# Editing an antibody Fv against an ArsR family regulator

The target is an ArsR family DNA-binding transcriptional regulator from Alphaproteobacteria.

Target sequence: MNIQELEKNSENAANFLKLLASGPRLLILCQLVEGEQNVGTLAERTGLRMTTVSQHMALMRAQSVVSTRRDGTTIYYSLASPIVEEVLAVLHKGFCE

Starting Fv, numbered sequentially along each chain: VH: EVKLVESEGGLVQPGSSMKFSCTASGFTIEDYTMAWVRQVPGKGLEWVANIQKDGGSKDYLDSLKSRFIISRDNAKNILYLQMSSLKSEDTATYYCARIDLIIKEDYWGQGTTLTVSS VL: DIVMTQSQKFMSTSVGDRVSVTCKASQNIGYRLAWYQQKPGQSPKALIYSASLRASGVPDRFTGSGSGTDFTLTINNVQSEDLAYFCQQYLTKPWTFGGGTKLEIK

Co-folded model of the target and the binder:
């Protein structure tokens, strides 16, 4: 790997980690491990307000951490990649065990 | 050790009701998503229902949600499946399961058989 | 509902072989695919989550691959037992299983 590839990869990894550095976002991501969910369900399960969930989802979608599927008037969010699940498993072992 | 034990199954007639219980030991049922999964003879596995750890949200297979109710008693550490208006197609082995998708662990009971036949 | 299809119901193989079990989803499920093993007379047990991530305690002779609609469970060094393998999607509820593939060991 040349130096430019290393620098780009480290920036991408750092940006990903910065996105996960949020208690509310971690709660939302944990809910999405179980499959796609809409904003209303996420708000109910996390205890966060719908507007707060929507703002976090917009941020995570912009950074390709979550993706969307439309079904009529409902938008479902899901994790875009399994790397999030692997990070959550490590964090769960470190802080919940 | 984590252990899940389903109540005894049985033979019932169509239109009957039945309730399964699943006694959990080695963990607190409230802290986990719990599920009922059934295995229909000759066909395979179906997710019947689950109850989420956070807030107790319930999800059902659409064809069953008018007749089946998942619930739990956190004080007794017991998961329930209430089944009404039973049909022959409900004949299956029913499993109680603890699923943790974050740490990728699953625990299953040994299964209990319901037969619905005239 | 998302239909999960395992086109081969039975597969003949021998101890020590490498075998691939396939699963097809009726629509794009991304990586939200699990593989389960069931031994005769026993409850199911998860092998793979997220299409490729082994469940806790699962040996590395089990590997999962694929995304979208086409998925494969590869089993290296097949062991002597009649075993069934099921795929399951968990993107959209209700979560649905494939019909299963049973290995017939010769």

Every structure and change in binding described here is a computed prediction, not a measurement.

## VH Q52->T + VL L53->I

VH Q52 hydrogen-bonds to target E34, and VL L53 rests against target E86. The candidate comes out level in the prediction, so the starting Fv remains the working design.

The shorter threonine only grazes target E34 and R45, while isoleucine keeps the E86 contact. The glutamine's hydrogen bond appears dispensable.

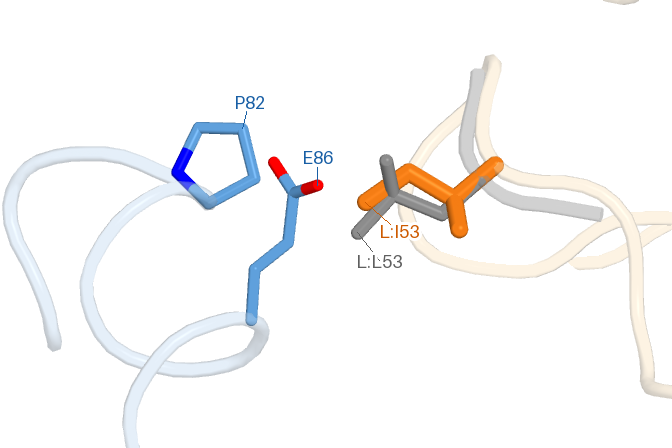
VL L53->I beside target P82 and E86, with the old side chain gray, the new one orange and target residues blue. The close-ups each come from a single predicted structure, whose polar contacts are dashed; the discussion ignores those that don't recur across predictions.

## VH Q52->N + VL Y31->F

VH Q52 bonds to target E34. VL Y31 lies across target L79 to P82 and E85, hydrogen-bonding to E85 and the backbone of L79 and S81. Predicted binding hardly moves, and neither edit is kept.

Asparagine makes no lasting contact. Phenylalanine loses the hydrogen bonds but still covers target L79, S81 and P82, suggesting that the ring matters more than its hydroxyl.

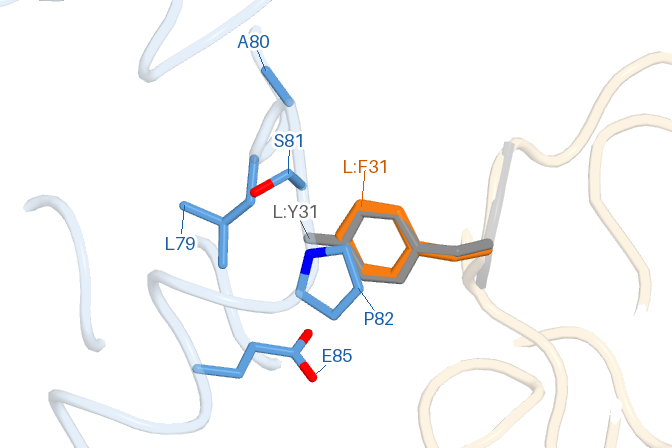
VL Y31->F with target L79 to P82 and E85.

## VL L53->E

Glutamate replaces the leucine lying against target E86. This candidate falls behind in the prediction and is dropped.

The new carboxylate sits near that of target E86, so repulsion is the likely cause. An added contact between VH I102 and target A89 does not make up for it.

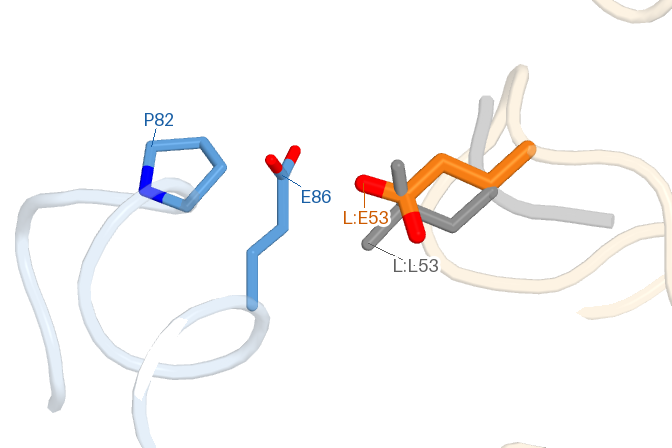
VL L53->E near target P82 and E86.

## VH I102->Y + VL Y31->H

VH I102 sits against target C30, V33, L88 and H92, while VL Y31 covers target L79 to P82 and E85. The prediction is roughly a tie, leaving the working design unchanged.

Tyrosine meets target V33, L88, A89 and H92, and histidine preserves most of the old ring's packing and the E85 bond. Elsewhere, VL K93 gains a salt bridge to target E34, while VH D59 and VH K104 lose theirs. These shifts may cancel.

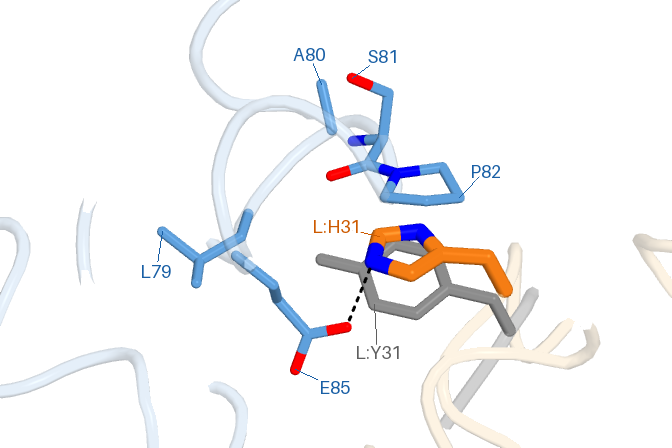
VL Y31->H beside target L79 to P82 and E85.

## VH S57->Q + VH I103->Q

VH S57 scarcely reaches target R45, and VH I103 leans on target H92. The pair comes out ahead in the prediction and becomes the working design.

VH Q57 hydrogen-bonds to target R45, and VH Q103 to target H92 and the backbone of A89. Nearby, R45 trades its salt bridge with VH D59 for a hydrogen bond with VH Q52. Glutamine's reach and polar tip plausibly suit both sites, though the credit cannot be divided between them.

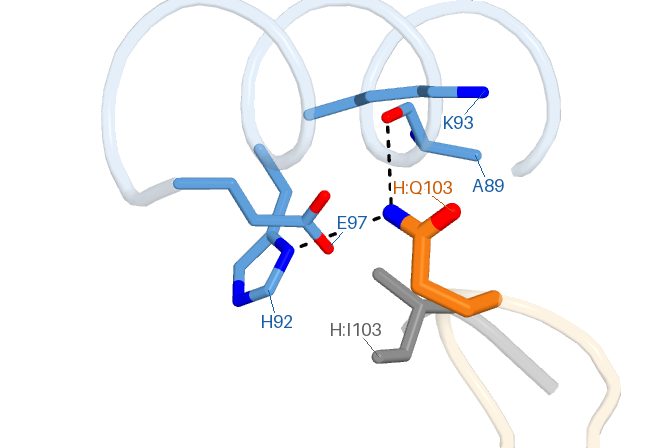
VH I103->Q with target A89, H92, K93 and E97.

## VH I102->R + VL L91->P

VH I102 now touches target V33, A89 and H92. VL L91 lies against target E36, and their backbones share a hydrogen bond. The prediction puts this candidate far behind, and it is discarded.

No reliable bound arrangement emerges, so there are no contacts to interpret. Arginine would bring charge into a largely nonpolar patch, and proline restricts the backbone and lacks an amide hydrogen. Either could be responsible.

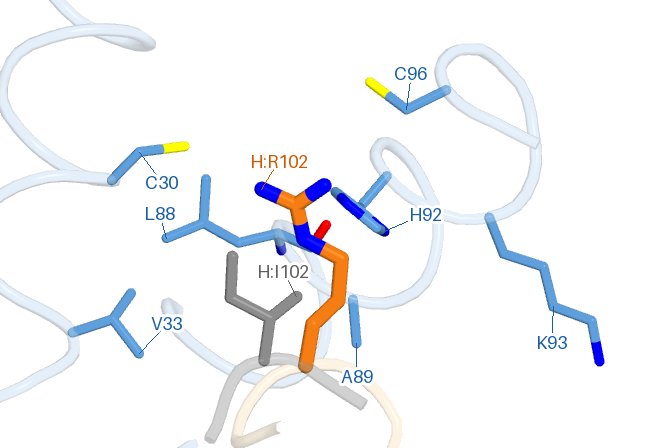
VH I102->R, overlaid on the earlier design's pose, among target C30, V33, L88, A89 and H92.

## VL Y31->F

VL Y31 contacts target L79, S81, P82 and E85, bonding to E85 and the S81 backbone. Removing its hydroxyl leaves predicted binding about the same, and tyrosine stays.

Phenylalanine covers the same surface, plus target A80, without those bonds. Made alone, this edit strengthens the inference that ring packing does most of the work.

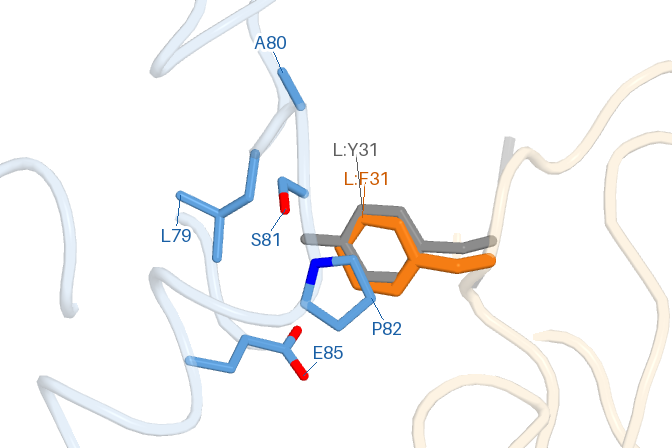
VL Y31->F against target L79 to P82 and E85.

## VH Q103->Y + VL W95->H

VH Q103 bonds to target H92 and the A89 backbone, while VL W95 presses against target E34 and bonds to its backbone. The candidate trails in the prediction and is set aside.

Tyrosine forms hydrogen bonds with target H92, E97 and the K93 backbone. Histidine keeps the E34 backbone bond but loses the packing, and VH Q52 and VH Q57 lose their bonds to target R45. Those losses may outweigh the gains, although neither edit is tested alone.

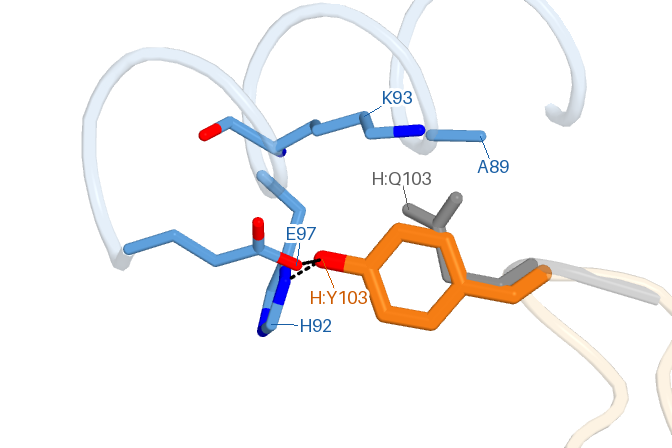
VH Q103->Y beside target A89, H92, K93 and E97.

## VL Y31->W

A larger ring replaces the tyrosine that contacts target L79, S81, P82 and E85. It comes out behind in the prediction, so the working design stands.

Tryptophan covers the same patch and bonds to the target A80 backbone in place of S81 and E85. Phenylalanine loses the old bonds without penalty, so bulk or shape is the likelier problem.

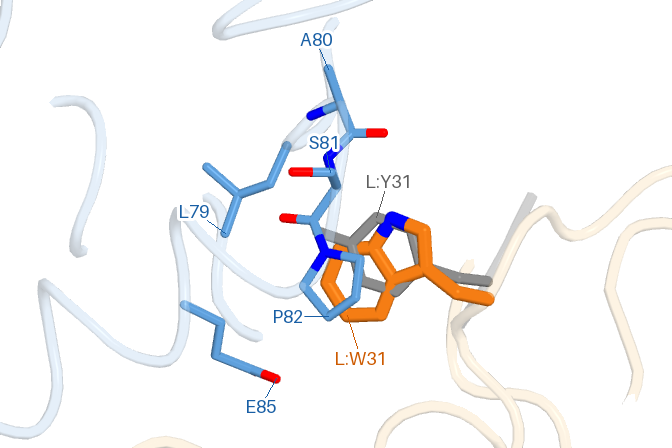
VL Y31->W with target L79 to P82 and E85.

## VH I102->V + VL Y90->W

VH I102 meets target V33, A89 and H92, whereas VL Y90 only brushes target V33, E34, G35 and E85. In the prediction the pair loses ground, and it is not kept.

Both new residues keep their predecessors' partners, so the contacts do not explain the result.

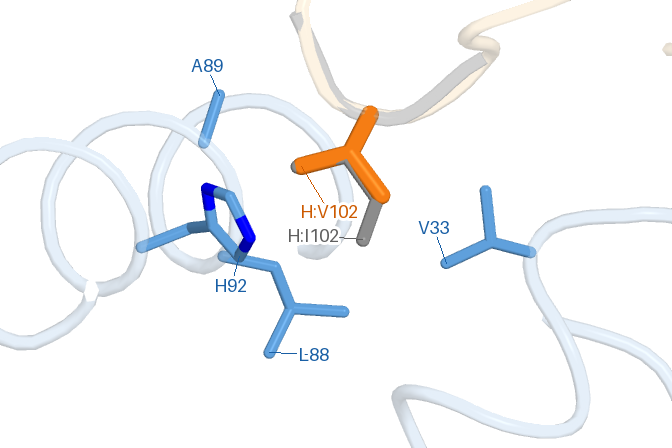
VH I102->V among target V33, L88, A89 and H92.

## VL L91->R

VL L91 pairs backbone to backbone with target E36 and lays a nonpolar side chain against it. Arginine moves the candidate ahead in the prediction and joins the working design.

The backbone bond survives, and the new side chain forms a salt bridge with target E36, hydrogen-bonds to S67 and touches S78. A long, positive side chain probably suits this acidic, polar surface better than leucine does.

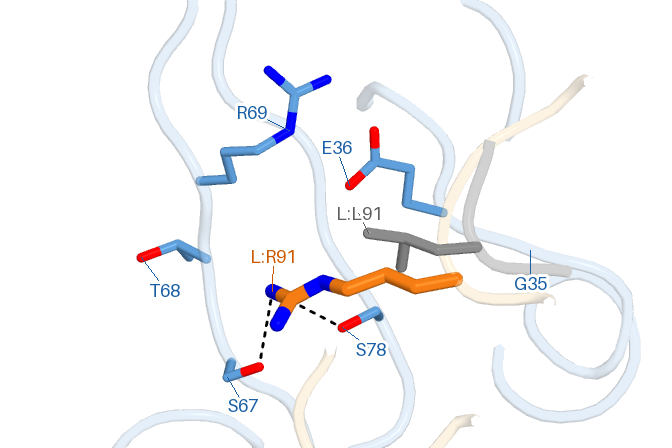
VL L91->R near target E36, S67 and S78.

## VH T33->K + VH Q57->W

VH T33 touches and hydrogen-bonds to target E34, and VH Q57 lies against target R45. Together the edits land behind in the prediction, and both are dropped.

Lysine makes a salt bridge with target E34, and tryptophan contacts target E44 and R45. However, VH Q52 loses its R45 bond, and VL K93 ends up near that same positive residue. Disturbed neighbors may cost more than new salt bridges provide.

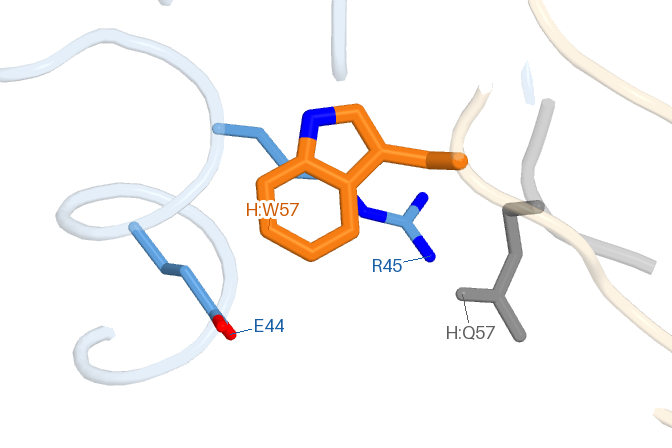
VH Q57->W beside target E44 and R45.

## VH I102->L + VL S50->H

VH I102 contacts target V33, A89 and H92, and VL S50 hydrogen-bonds to target E85. The prediction places this candidate ahead, and both edits carry forward.

Leucine keeps those partners and also reaches target E85 and L88, while histidine rests against E85 in place of serine's bond. Leucine branches farther from the backbone and may fit this helical surface better, but either edit could supply the gain.

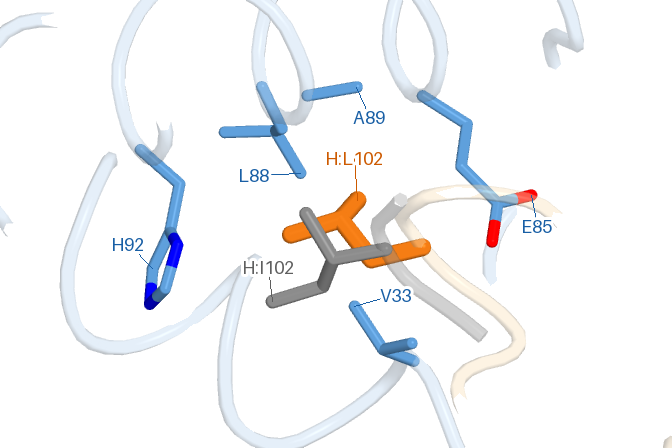
VH I102->L with target V33, E85, L88, A89 and H92.

## VH L102->F + VL Y31->R

VH L102 nestles among target V33, E85, L88, A89 and H92. VL Y31 covers target L79 to P82 and bonds to S81 and E85. The candidate drops far behind in the prediction and is rejected.

Its placement on the target is too uncertain to read contacts. An earlier pair tolerates tyrosine at VH 102, which casts more suspicion on losing the VL 31 ring, without proving it.

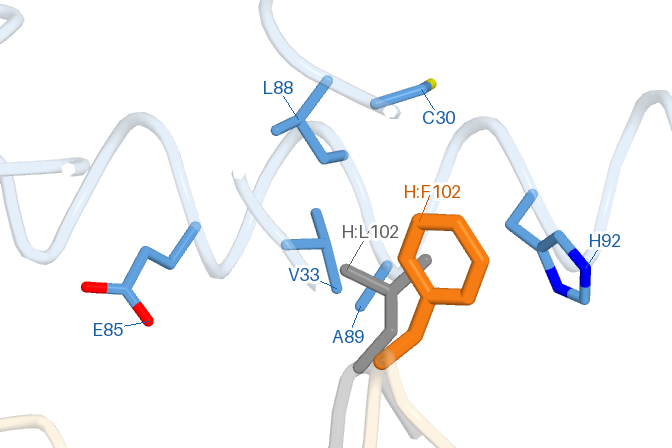
VH L102->F near target C30, V33, E85, L88, A89 and H92.

## VL Y31->I + VL R91->N

VL Y31 spans target L79 to P82 and bonds to S81 and E85, while VL R91 forms a salt bridge with target E36 and bonds to S78. This pair comes out behind in the prediction, and the working design holds.

Isoleucine loses target L79 and the hydrogen bonds. Asparagine gives up the salt bridge but hydrogen-bonds to target E36 and S78. This candidate alone cannot separate their effects.

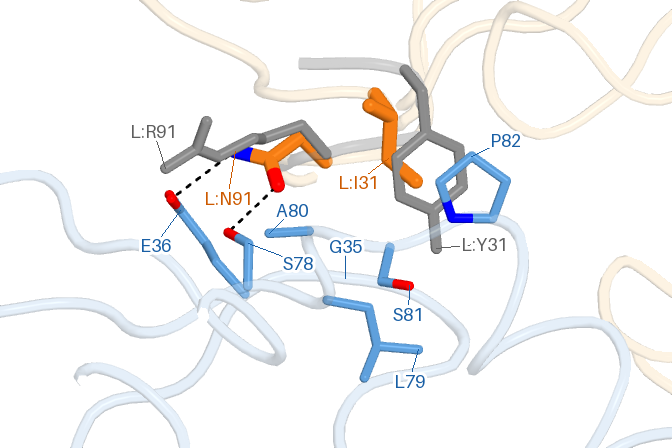
VL Y31->I + VL R91->N with target G35, E36 and S78 to P82.

## VL Y31->I

Here only the tyrosine over target L79 to P82 changes. The candidate falls far behind in the prediction and is not adopted.

Isoleucine again touches only target A80, S81 and P82. Since the hydroxyl is dispensable, the likely loss is a flat ring that reaches L79. The penalty is smaller alongside VL R91->N, for reasons the contacts leave unclear, so edits need not add up independently.

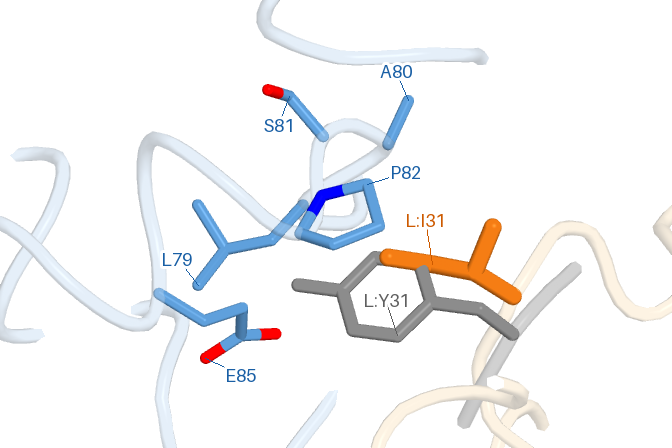
VL Y31->I beside target L79 to P82 and E85.

## The resulting design

The best design carries VH S57->Q + VH I102->L + VH I103->Q + VL S50->H + VL L91->R. It comes out far ahead of the start in the prediction, with a confidently modelled interface.

Its sequence: VH: EVKLVESEGGLVQPGSSMKFSCTASGFTIEDYTMAWVRQVPGKGLEWVANIQKDGGQKDYLDSLKSRFIISRDNAKNILYLQMSSLKSEDTATYYCARIDLLQKEDYWGQGTTLTVSS VL: DIVMTQSQKFMSTSVGDRVSVTCKASQNIGYRLAWYQQKPGQSPKALIYHASLRASGVPDRFTGSGSGTDFTLTINNVQSEDLAYFCQQYRTKPWTFGGGTKLEIK

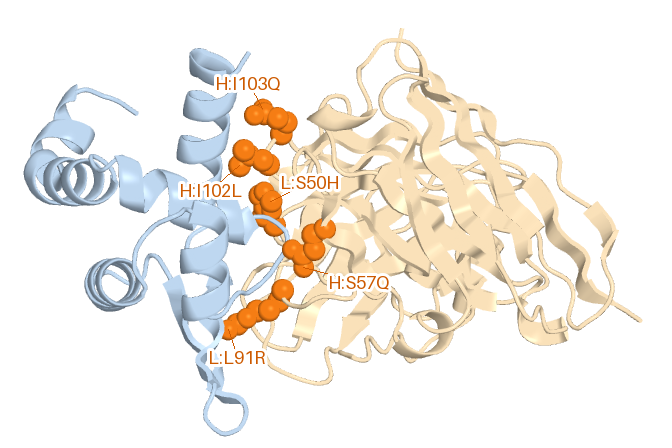
The whole final complex, with the target pale blue, the binder pale orange and side chains that differ from the start as orange spheres.

## What the predictions favor against this target

At VL 31, the predictions favor a single aromatic ring over target L79 to P82. Tyrosine and phenylalanine do about equally well, and histidine is tolerated within a pair. Tryptophan and especially isoleucine are disfavored.

The target's acidic residues favor positive or hydrogen-bonding partners. Arginine at VL 91, facing target E36, is the only gain traced to a single edit. VL R32, VL K93 and VH K104 make salt bridges with target E85, E34 and E86 respectively, though none is varied, and VL W95 also rests against E34.

Paired edits support leucine at VH 102 against target V33, L88, A89 and H92, together with histidine at VL 50. They likewise support glutamines at VH 57 and VH 103, reaching target R45 and the A89 backbone.

The predictions argue against negative charge at VL 53, beside target E86. With less certainty about the individual culprit, they also warn against arginine at VH 102 or VL 31 and proline at VL 91.